Interviewer: The target is a DUF2185 domain-containing protein from the PVC group, possibly just one domain of it: MAIAPLKPDLPNPWPFDQPPNCAVFTTVHVMRQGKAITHIFHDEDDHGWQFHYPGAKTTSDLMIVALKEIYFHDPTVIEVADLLPGWKAVRSNVGAPWKREKNEPDSPQSTLSQS

The starting nanobody, numbered sequentially along its chain, is: DVQLQESGGGLVQAGGSLRLSCAASGSIDSFYIMGWWRQAPGKEREFVARIVSGEPPFLADSVKGRFTISIDSAENTLALQMNRLKPEDTAVYYCFAVNSRVYWGQGTQVTVSS

Designer: All structures and binding effects here are model predictions, so experiments might show something different.

Interviewer: What does Ser100Asp+Val102Ile in the binder's CDR3 do?

Designer: It is predicted to diminish binding relative to the starting design, our baseline. Ser100 grazes the target's Ile78, while Asp100 finds no lasting partner. Ile102 keeps the target's Pro75 and Thr76 but loses Ile78, and binder Met34 and Trp104 also lose contacts. Either substitution could be responsible.

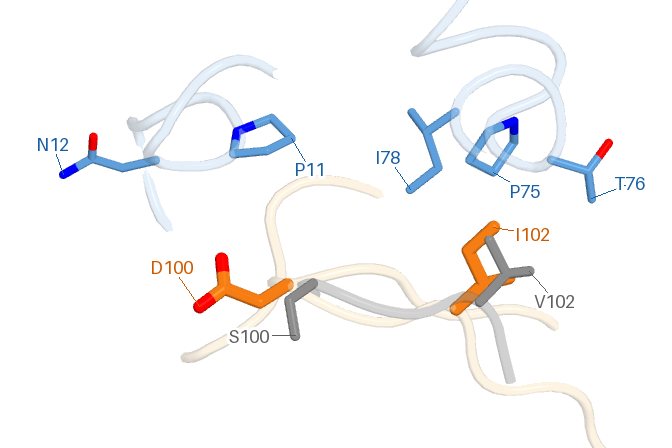
Ser100Asp+Val102Ile near target Pro75, Thr76 and Ile78, with old side chains gray, new ones orange and target residues blue. Throughout, dashed lines are the polar contacts of just the one model drawn; the description keeps to bonds found in a majority of the models.

Interviewer: And Arg50Phe, in CDR2?

Designer: That is predicted to be very harmful. Arg50 forms a salt bridge with the target's Glu69 and hydrogen bonds to its His73 and Phe72 backbone. Phenylalanine can supply neither kind of interaction, which may be why the model cannot place this binder reliably.

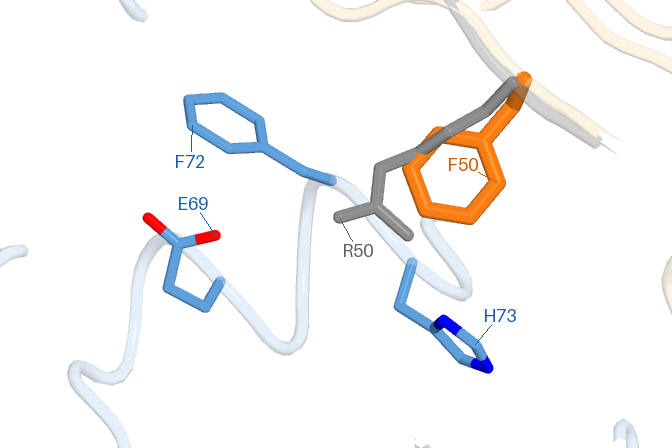
Arg50Phe laid onto the earlier design's pose, with target Glu69, Phe72 and His73.

Interviewer: How does Tyr32Ile+Ile33Phe fare in CDR1?

Designer: It is inferior by the score. Tyr32 lies along the target's Lys7 and Asp9 to Pro11, hydrogen bonding to Lys7, whereas Ile32 reaches only Asp9 and Pro11. Phe33 keeps the target's Tyr71 and Phe72 and adds Pro75. Losing the ring at 32 may outweigh that gain, though the effects aren't separated.

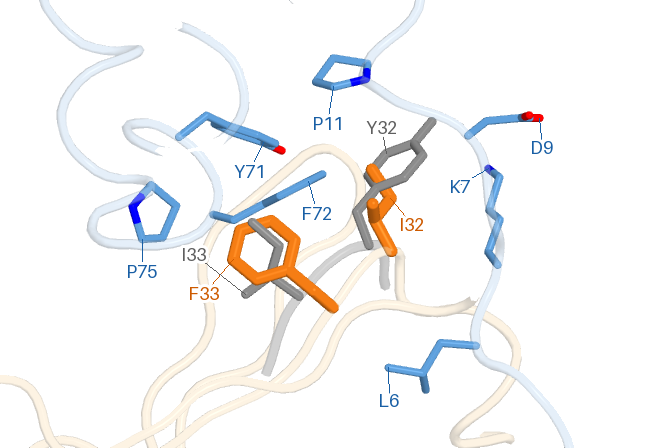
Tyr32Ile+Ile33Phe with target Lys7, Asp9, Pro11, Tyr71, Phe72 and Pro75.

Interviewer: What about Gly54Glu+Glu55Asp in CDR2?

Designer: The pair is predicted to boost binding and becomes the baseline. The contacts don't explain why. Position 54 has no persistent partner before or after, Asp55 merely brushes the target's Phe72, and binder Arg50 actually loses its hold on target His73.

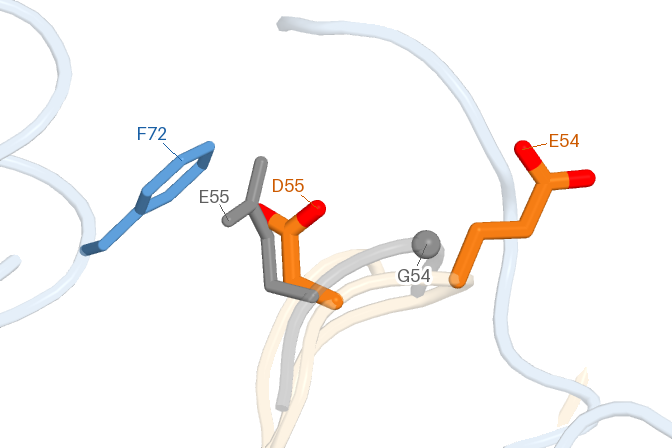
Gly54Glu+Glu55Asp with target Phe72.

Interviewer: Suppose the design takes Asp29Leu in CDR1, plus Glu54Gly.

Designer: Predicted binding diminishes sharply. Asp29 has a main-chain hydrogen bond with the target's Lys7, which Leu29 exchanges for nonpolar contact with target Ala4. Losing that bond may matter, but so may the return to a flexible glycine at 54, although neither residue there engages the target.

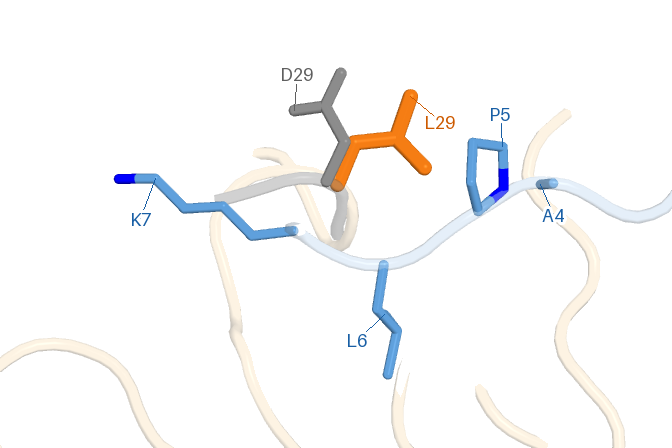
Asp29Leu with target Ala4, Pro5, Leu6 and Lys7.

Interviewer: And Asp29Ser alone?

Designer: By the score, it is far inferior. Ser29 only skims the target's Pro5 to Lys7, and the main-chain bond disappears. Since that bond doesn't involve the side chain, I infer that the substitution shifts the loop in this baseline.

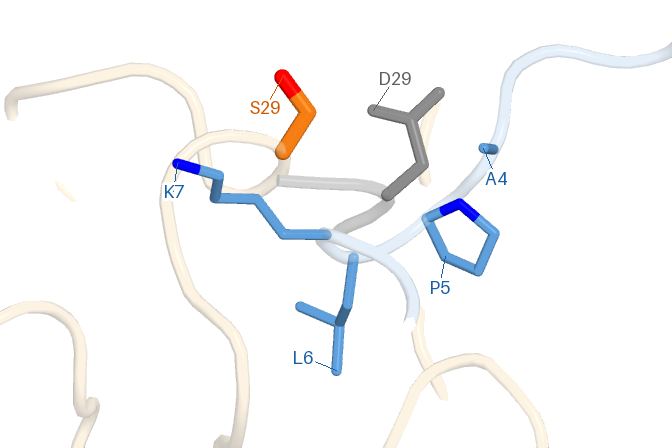
Asp29Ser with target Ala4, Pro5, Leu6 and Lys7.

Interviewer: What happens with Val98Tyr+Ser100Tyr in CDR3?

Designer: They are predicted to be very harmful. Tyr98 meets the same target residues as valine, Tyr71 and Pro75, while Tyr100 leaves Ile78 for the target's Pro11. Binder Tyr32 loses Leu10 and Pro11, and binder Val102 loses Pro75, suggesting that the added rings crowd out existing contacts.

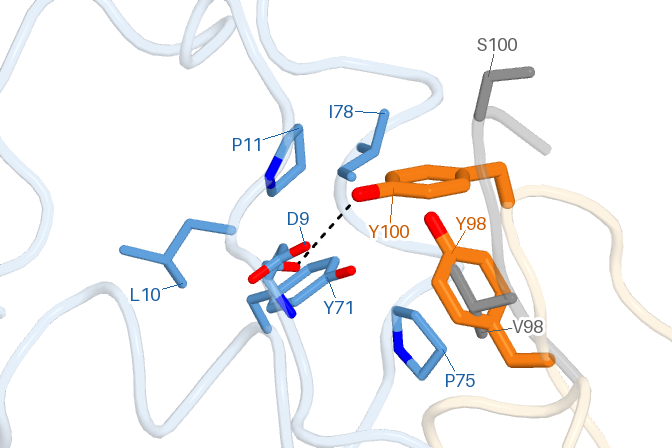
Val98Tyr+Ser100Tyr with target Leu10, Pro11, Tyr71, Pro75 and Ile78.

Interviewer: How about Pro57Leu in CDR2 with Val98Ile?

Designer: This design is predicted to diminish binding greatly, and its placement on the target becomes uncertain. Pro57 has no regular partner but may shape its loop, while isoleucine adds bulk where Val98 meets the target's Tyr71 and Pro75. Neither explanation can be singled out.

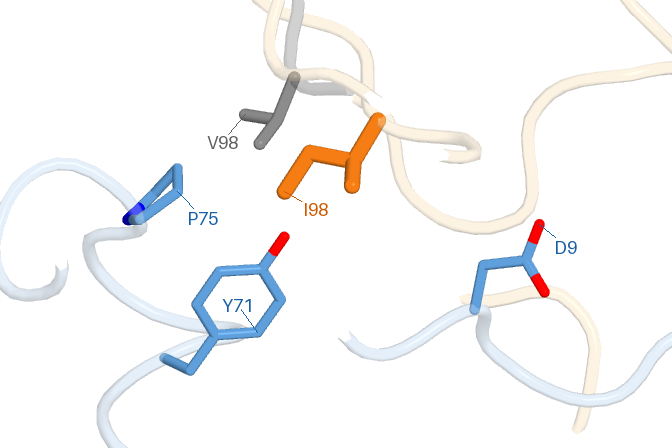
Val98Ile with target Asp9, Tyr71 and Pro75.

Interviewer: What does Arg50Ala do?

Designer: It is far inferior by the score, with no trustworthy binding arrangement. Alanine cannot replace the salt bridge to the target's Glu69 or the long side chain against its Phe72. As both a large and a small nonpolar replacement fare badly, the positive charge probably matters.

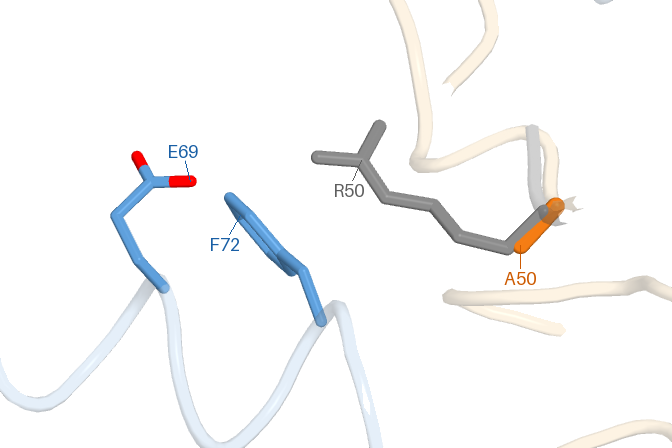
Arg50Ala laid onto the earlier design's pose, with target Glu69 and Phe72.

Interviewer: And Asp29Leu+Tyr32Asp in CDR1?

Designer: Together they are predicted to be severely harmful. Leu29 lacks the main-chain bond to the target's Lys7. Asp32 hydrogen bonds to the backbone of target Asp9, but brings two negative charges together and gives up tyrosine's contacts with Lys7, Leu10 and Pro11. Both substitutions plausibly contribute.

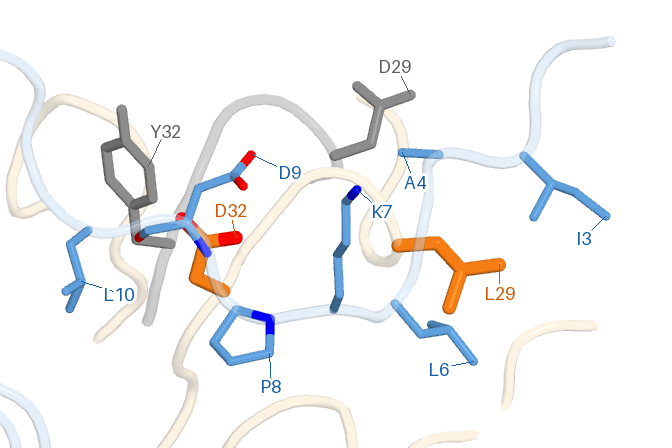
Asp29Leu+Tyr32Asp with target Lys7, Pro8, Asp9 and Leu10.

Interviewer: What comes of Asp55Pro in CDR2 with Asn99Asp in CDR3?

Designer: This design is superior by the score and is carried forward as the baseline. Where Asp55 brushes the target's Phe72, Pro55 rests against its Met1, Ala2 and Ile3, a nonpolar stretch that suits a proline ring. Position 99 grazes target Tyr71 either way. Proline offers the more visible explanation, but its effect isn't isolated.

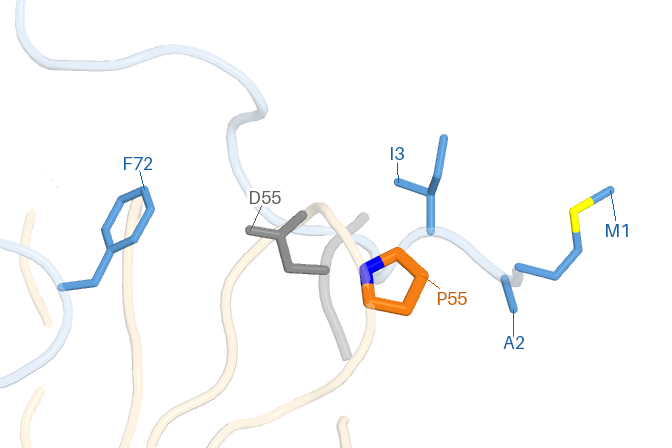
Asp55Pro with target Met1, Ala2, Ile3 and Phe72.

Interviewer: How does Ile33Leu in CDR1 do with Phe58Val in CDR2?

Designer: The combination is predicted to diminish binding substantially. Leu33 keeps isoleucine's target partners, Tyr71, Phe72 and Pro75. Phe58 leans on the target's Met31, a contact the shorter valine loses. That makes position 58 the likelier cause, without proving it.

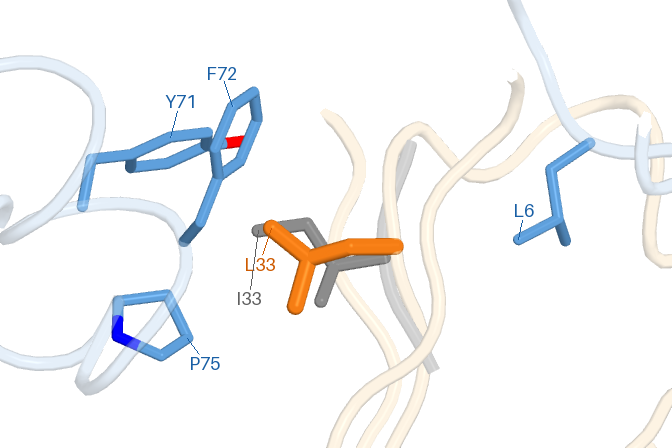
Ile33Leu with target Leu6, Tyr71, Phe72 and Pro75.

Interviewer: What about Asp29Ser on this baseline?

Designer: Here it is predicted to be harmless, though no improvement, so Asp29 stays. Both residues only skim the target's Pro5 to Lys7. This baseline already lacks the main-chain bond at 29, so serine may have little to disturb.

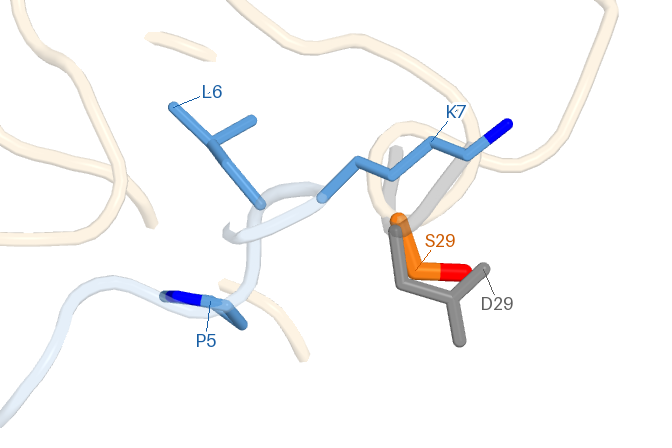
Asp29Ser with target Pro5, Leu6 and Lys7.

Interviewer: And Asp29Leu+Pro55Leu, across CDR1 and CDR2?

Designer: That is much inferior by the score. Leu29 reaches the target's Ala4, while Leu55 abandons Met1 to Ile3 for Phe72. Binder Ser53 trades its main-chain bond with target Ala4 for a bond to Leu6, and binder Phe58 loses Met31. The grip on the target's N-terminal stretch seems to rearrange unfavorably.

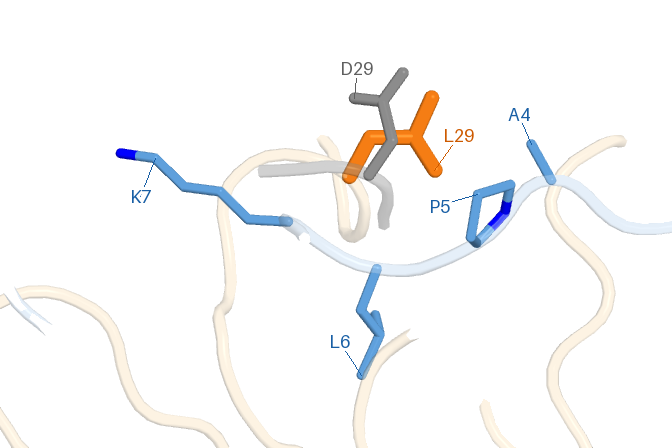
Asp29Leu with target Ala4, Pro5, Leu6 and Lys7.

Interviewer: What is the effect of Phe31Trp in CDR1 plus Asp99Thr?

Designer: It is predicted to be strongly harmful, which the contacts don't explain. Trp31 retains the main-chain bond to the target's Lys7, adds one to Pro5 and touches Ala4. Thr99 grazes target Tyr71 just as aspartate does. Extra contacts don't guarantee a better prediction.

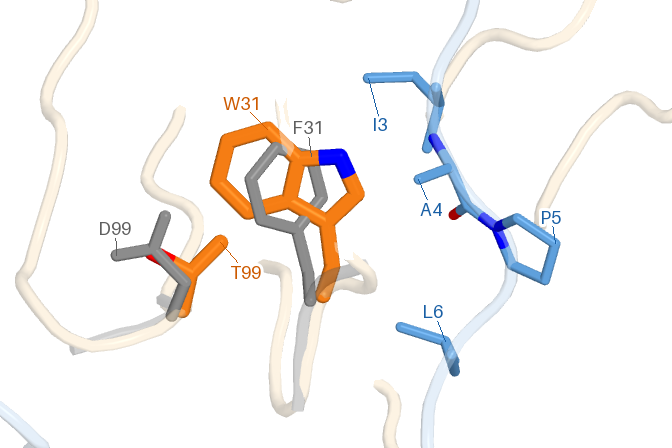
Phe31Trp+Asp99Thr with target Ile3, Ala4, Pro5 and Leu6.

Interviewer: How about Ile33Met in CDR1?

Designer: Predicted binding is essentially unchanged, and the baseline stands. Methionine covers the same target patch of Tyr71, Phe72 and Pro75, which appears to accept another hydrophobic shape. Gains and losses elsewhere seem to balance.

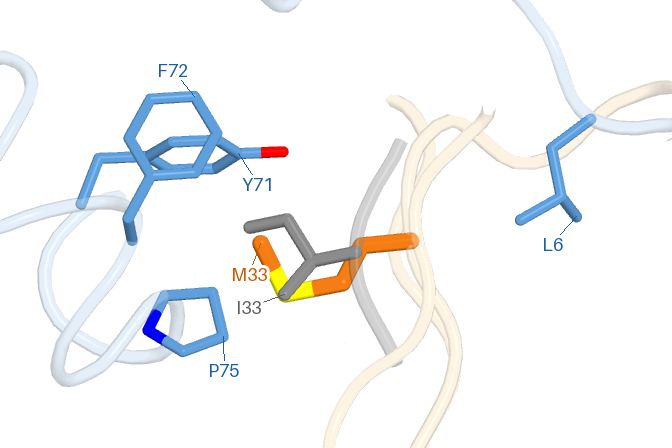
Ile33Met with target Leu6, Tyr71, Phe72 and Pro75.

Interviewer: What does Val98Ala do in CDR3?

Designer: It is predicted to be helpful and joins the baseline. Alanine keeps the target's Pro75 and lets go of Tyr71. Meanwhile, hydrogen bonds form from binder Asp99's backbone to Tyr71, from binder Tyr32 to the backbone of target Leu10, and between the main chains of binder Asp29 and target Lys7. A smaller side chain may let the loops settle closer, consistent with the poor showing of designs carrying tyrosine or isoleucine here.

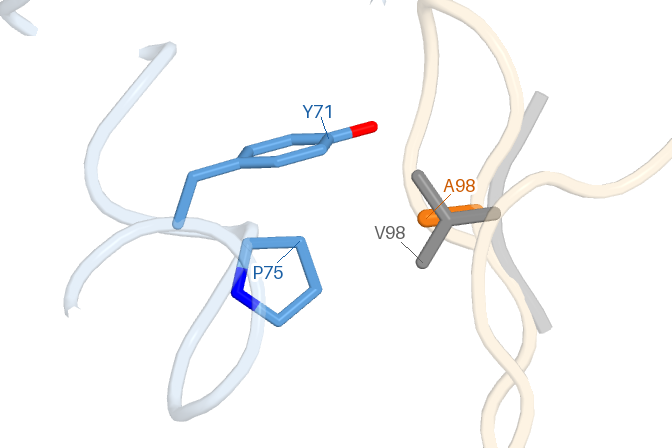
Val98Ala with target Tyr71 and Pro75.

Interviewer: And Tyr32Phe+Ile33Leu in CDR1?

Designer: They are about level by the score and aren't adopted. Phe32 loses the hydrogen bond to the target's Leu10 but still lies along Lys7 and Asp9 to Pro11, and also reaches Tyr71. Leu33 keeps isoleucine's partners. The ring at 32 seems to matter more than its hydroxyl.

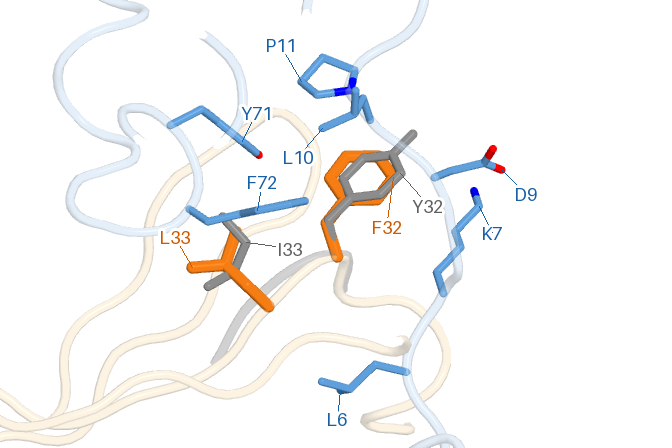
Tyr32Phe+Ile33Leu with target Lys7, Asp9, Leu10, Pro11, Tyr71 and Phe72.

Interviewer: What does Asp29Ser do with Ala98 in place?

Designer: It is predicted to be harmless but no better, so the baseline holds. Serine now preserves the main-chain bond to the target's Lys7. Its predicted cost appears only where it breaks that bond, suggesting that loop position matters more than aspartate's charge.

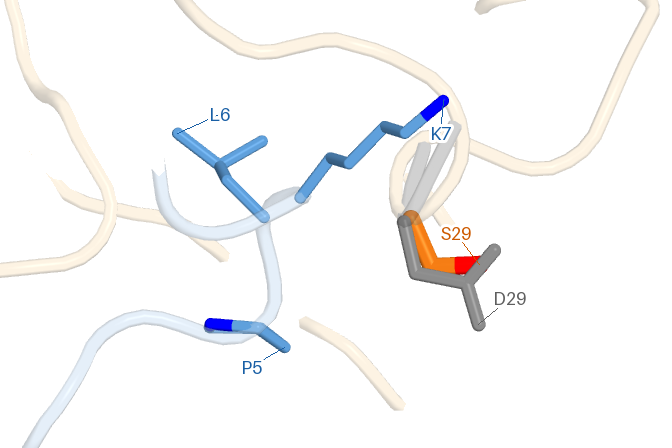
Asp29Ser with target Pro5, Leu6 and Lys7.

Interviewer: Which design comes out best overall?

Designer: The one carrying Gly54Glu+Glu55Pro+Val98Ala+Asn99Asp relative to the start. It is far superior by the score, with a confidently predicted interface. Its sequence is: DVQLQESGGGLVQAGGSLRLSCAASGSIDSFYIMGWWRQAPGKEREFVARIVSEPPPFLADSVKGRFTISIDSAENTLALQMNRLKPEDTAVYYCFAADSRVYWGQGTQVTVSS

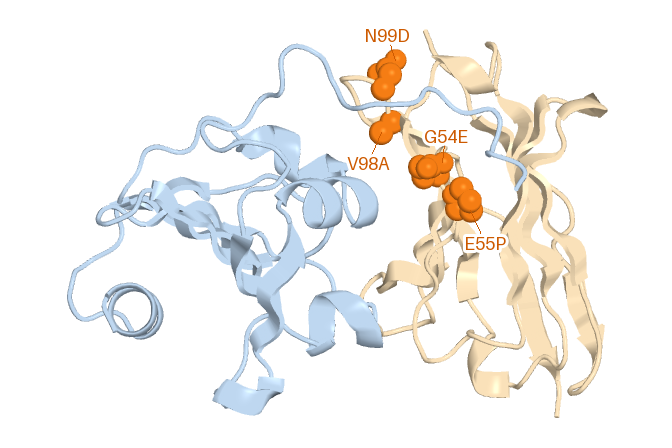
The whole final complex, with the target pale blue, the binder pale orange and side chains that differ from the start as orange spheres.

Interviewer: So what does this target want from a binder?

Designer: The predictions favor arginine at binder position 50, paired with the target's Glu69, and an aliphatic side chain such as isoleucine, leucine or methionine at 33, against target Tyr71, Phe72 and Pro75. A small alanine at 98 suits the edge of that patch.

Along the target's N-terminal stretch, they favor an aromatic ring at binder position 32 and main-chain hydrogen bonds from 29 and 31 to Lys7 and from 53 to Ala4. Binder Pro55 by target Ile3 and Phe58 by target Met31 look worth keeping, as do Glu54 and Asp99, though all are judged only in pairs. Framework residues Trp37, Glu44, Phe47 and Asp61 also carry the interface, meeting the target's Val94, Tyr53, Gly34 and Arg32 respectively, but their side-chain preferences are untested.

The clearest thing to avoid is a nonpolar replacement for Arg50. With less certainty, since the evidence comes from paired substitutions, the predictions also disfavor bulk at 98 and 100, leucine at 29, and an acid at 32 beside the target's Asp9.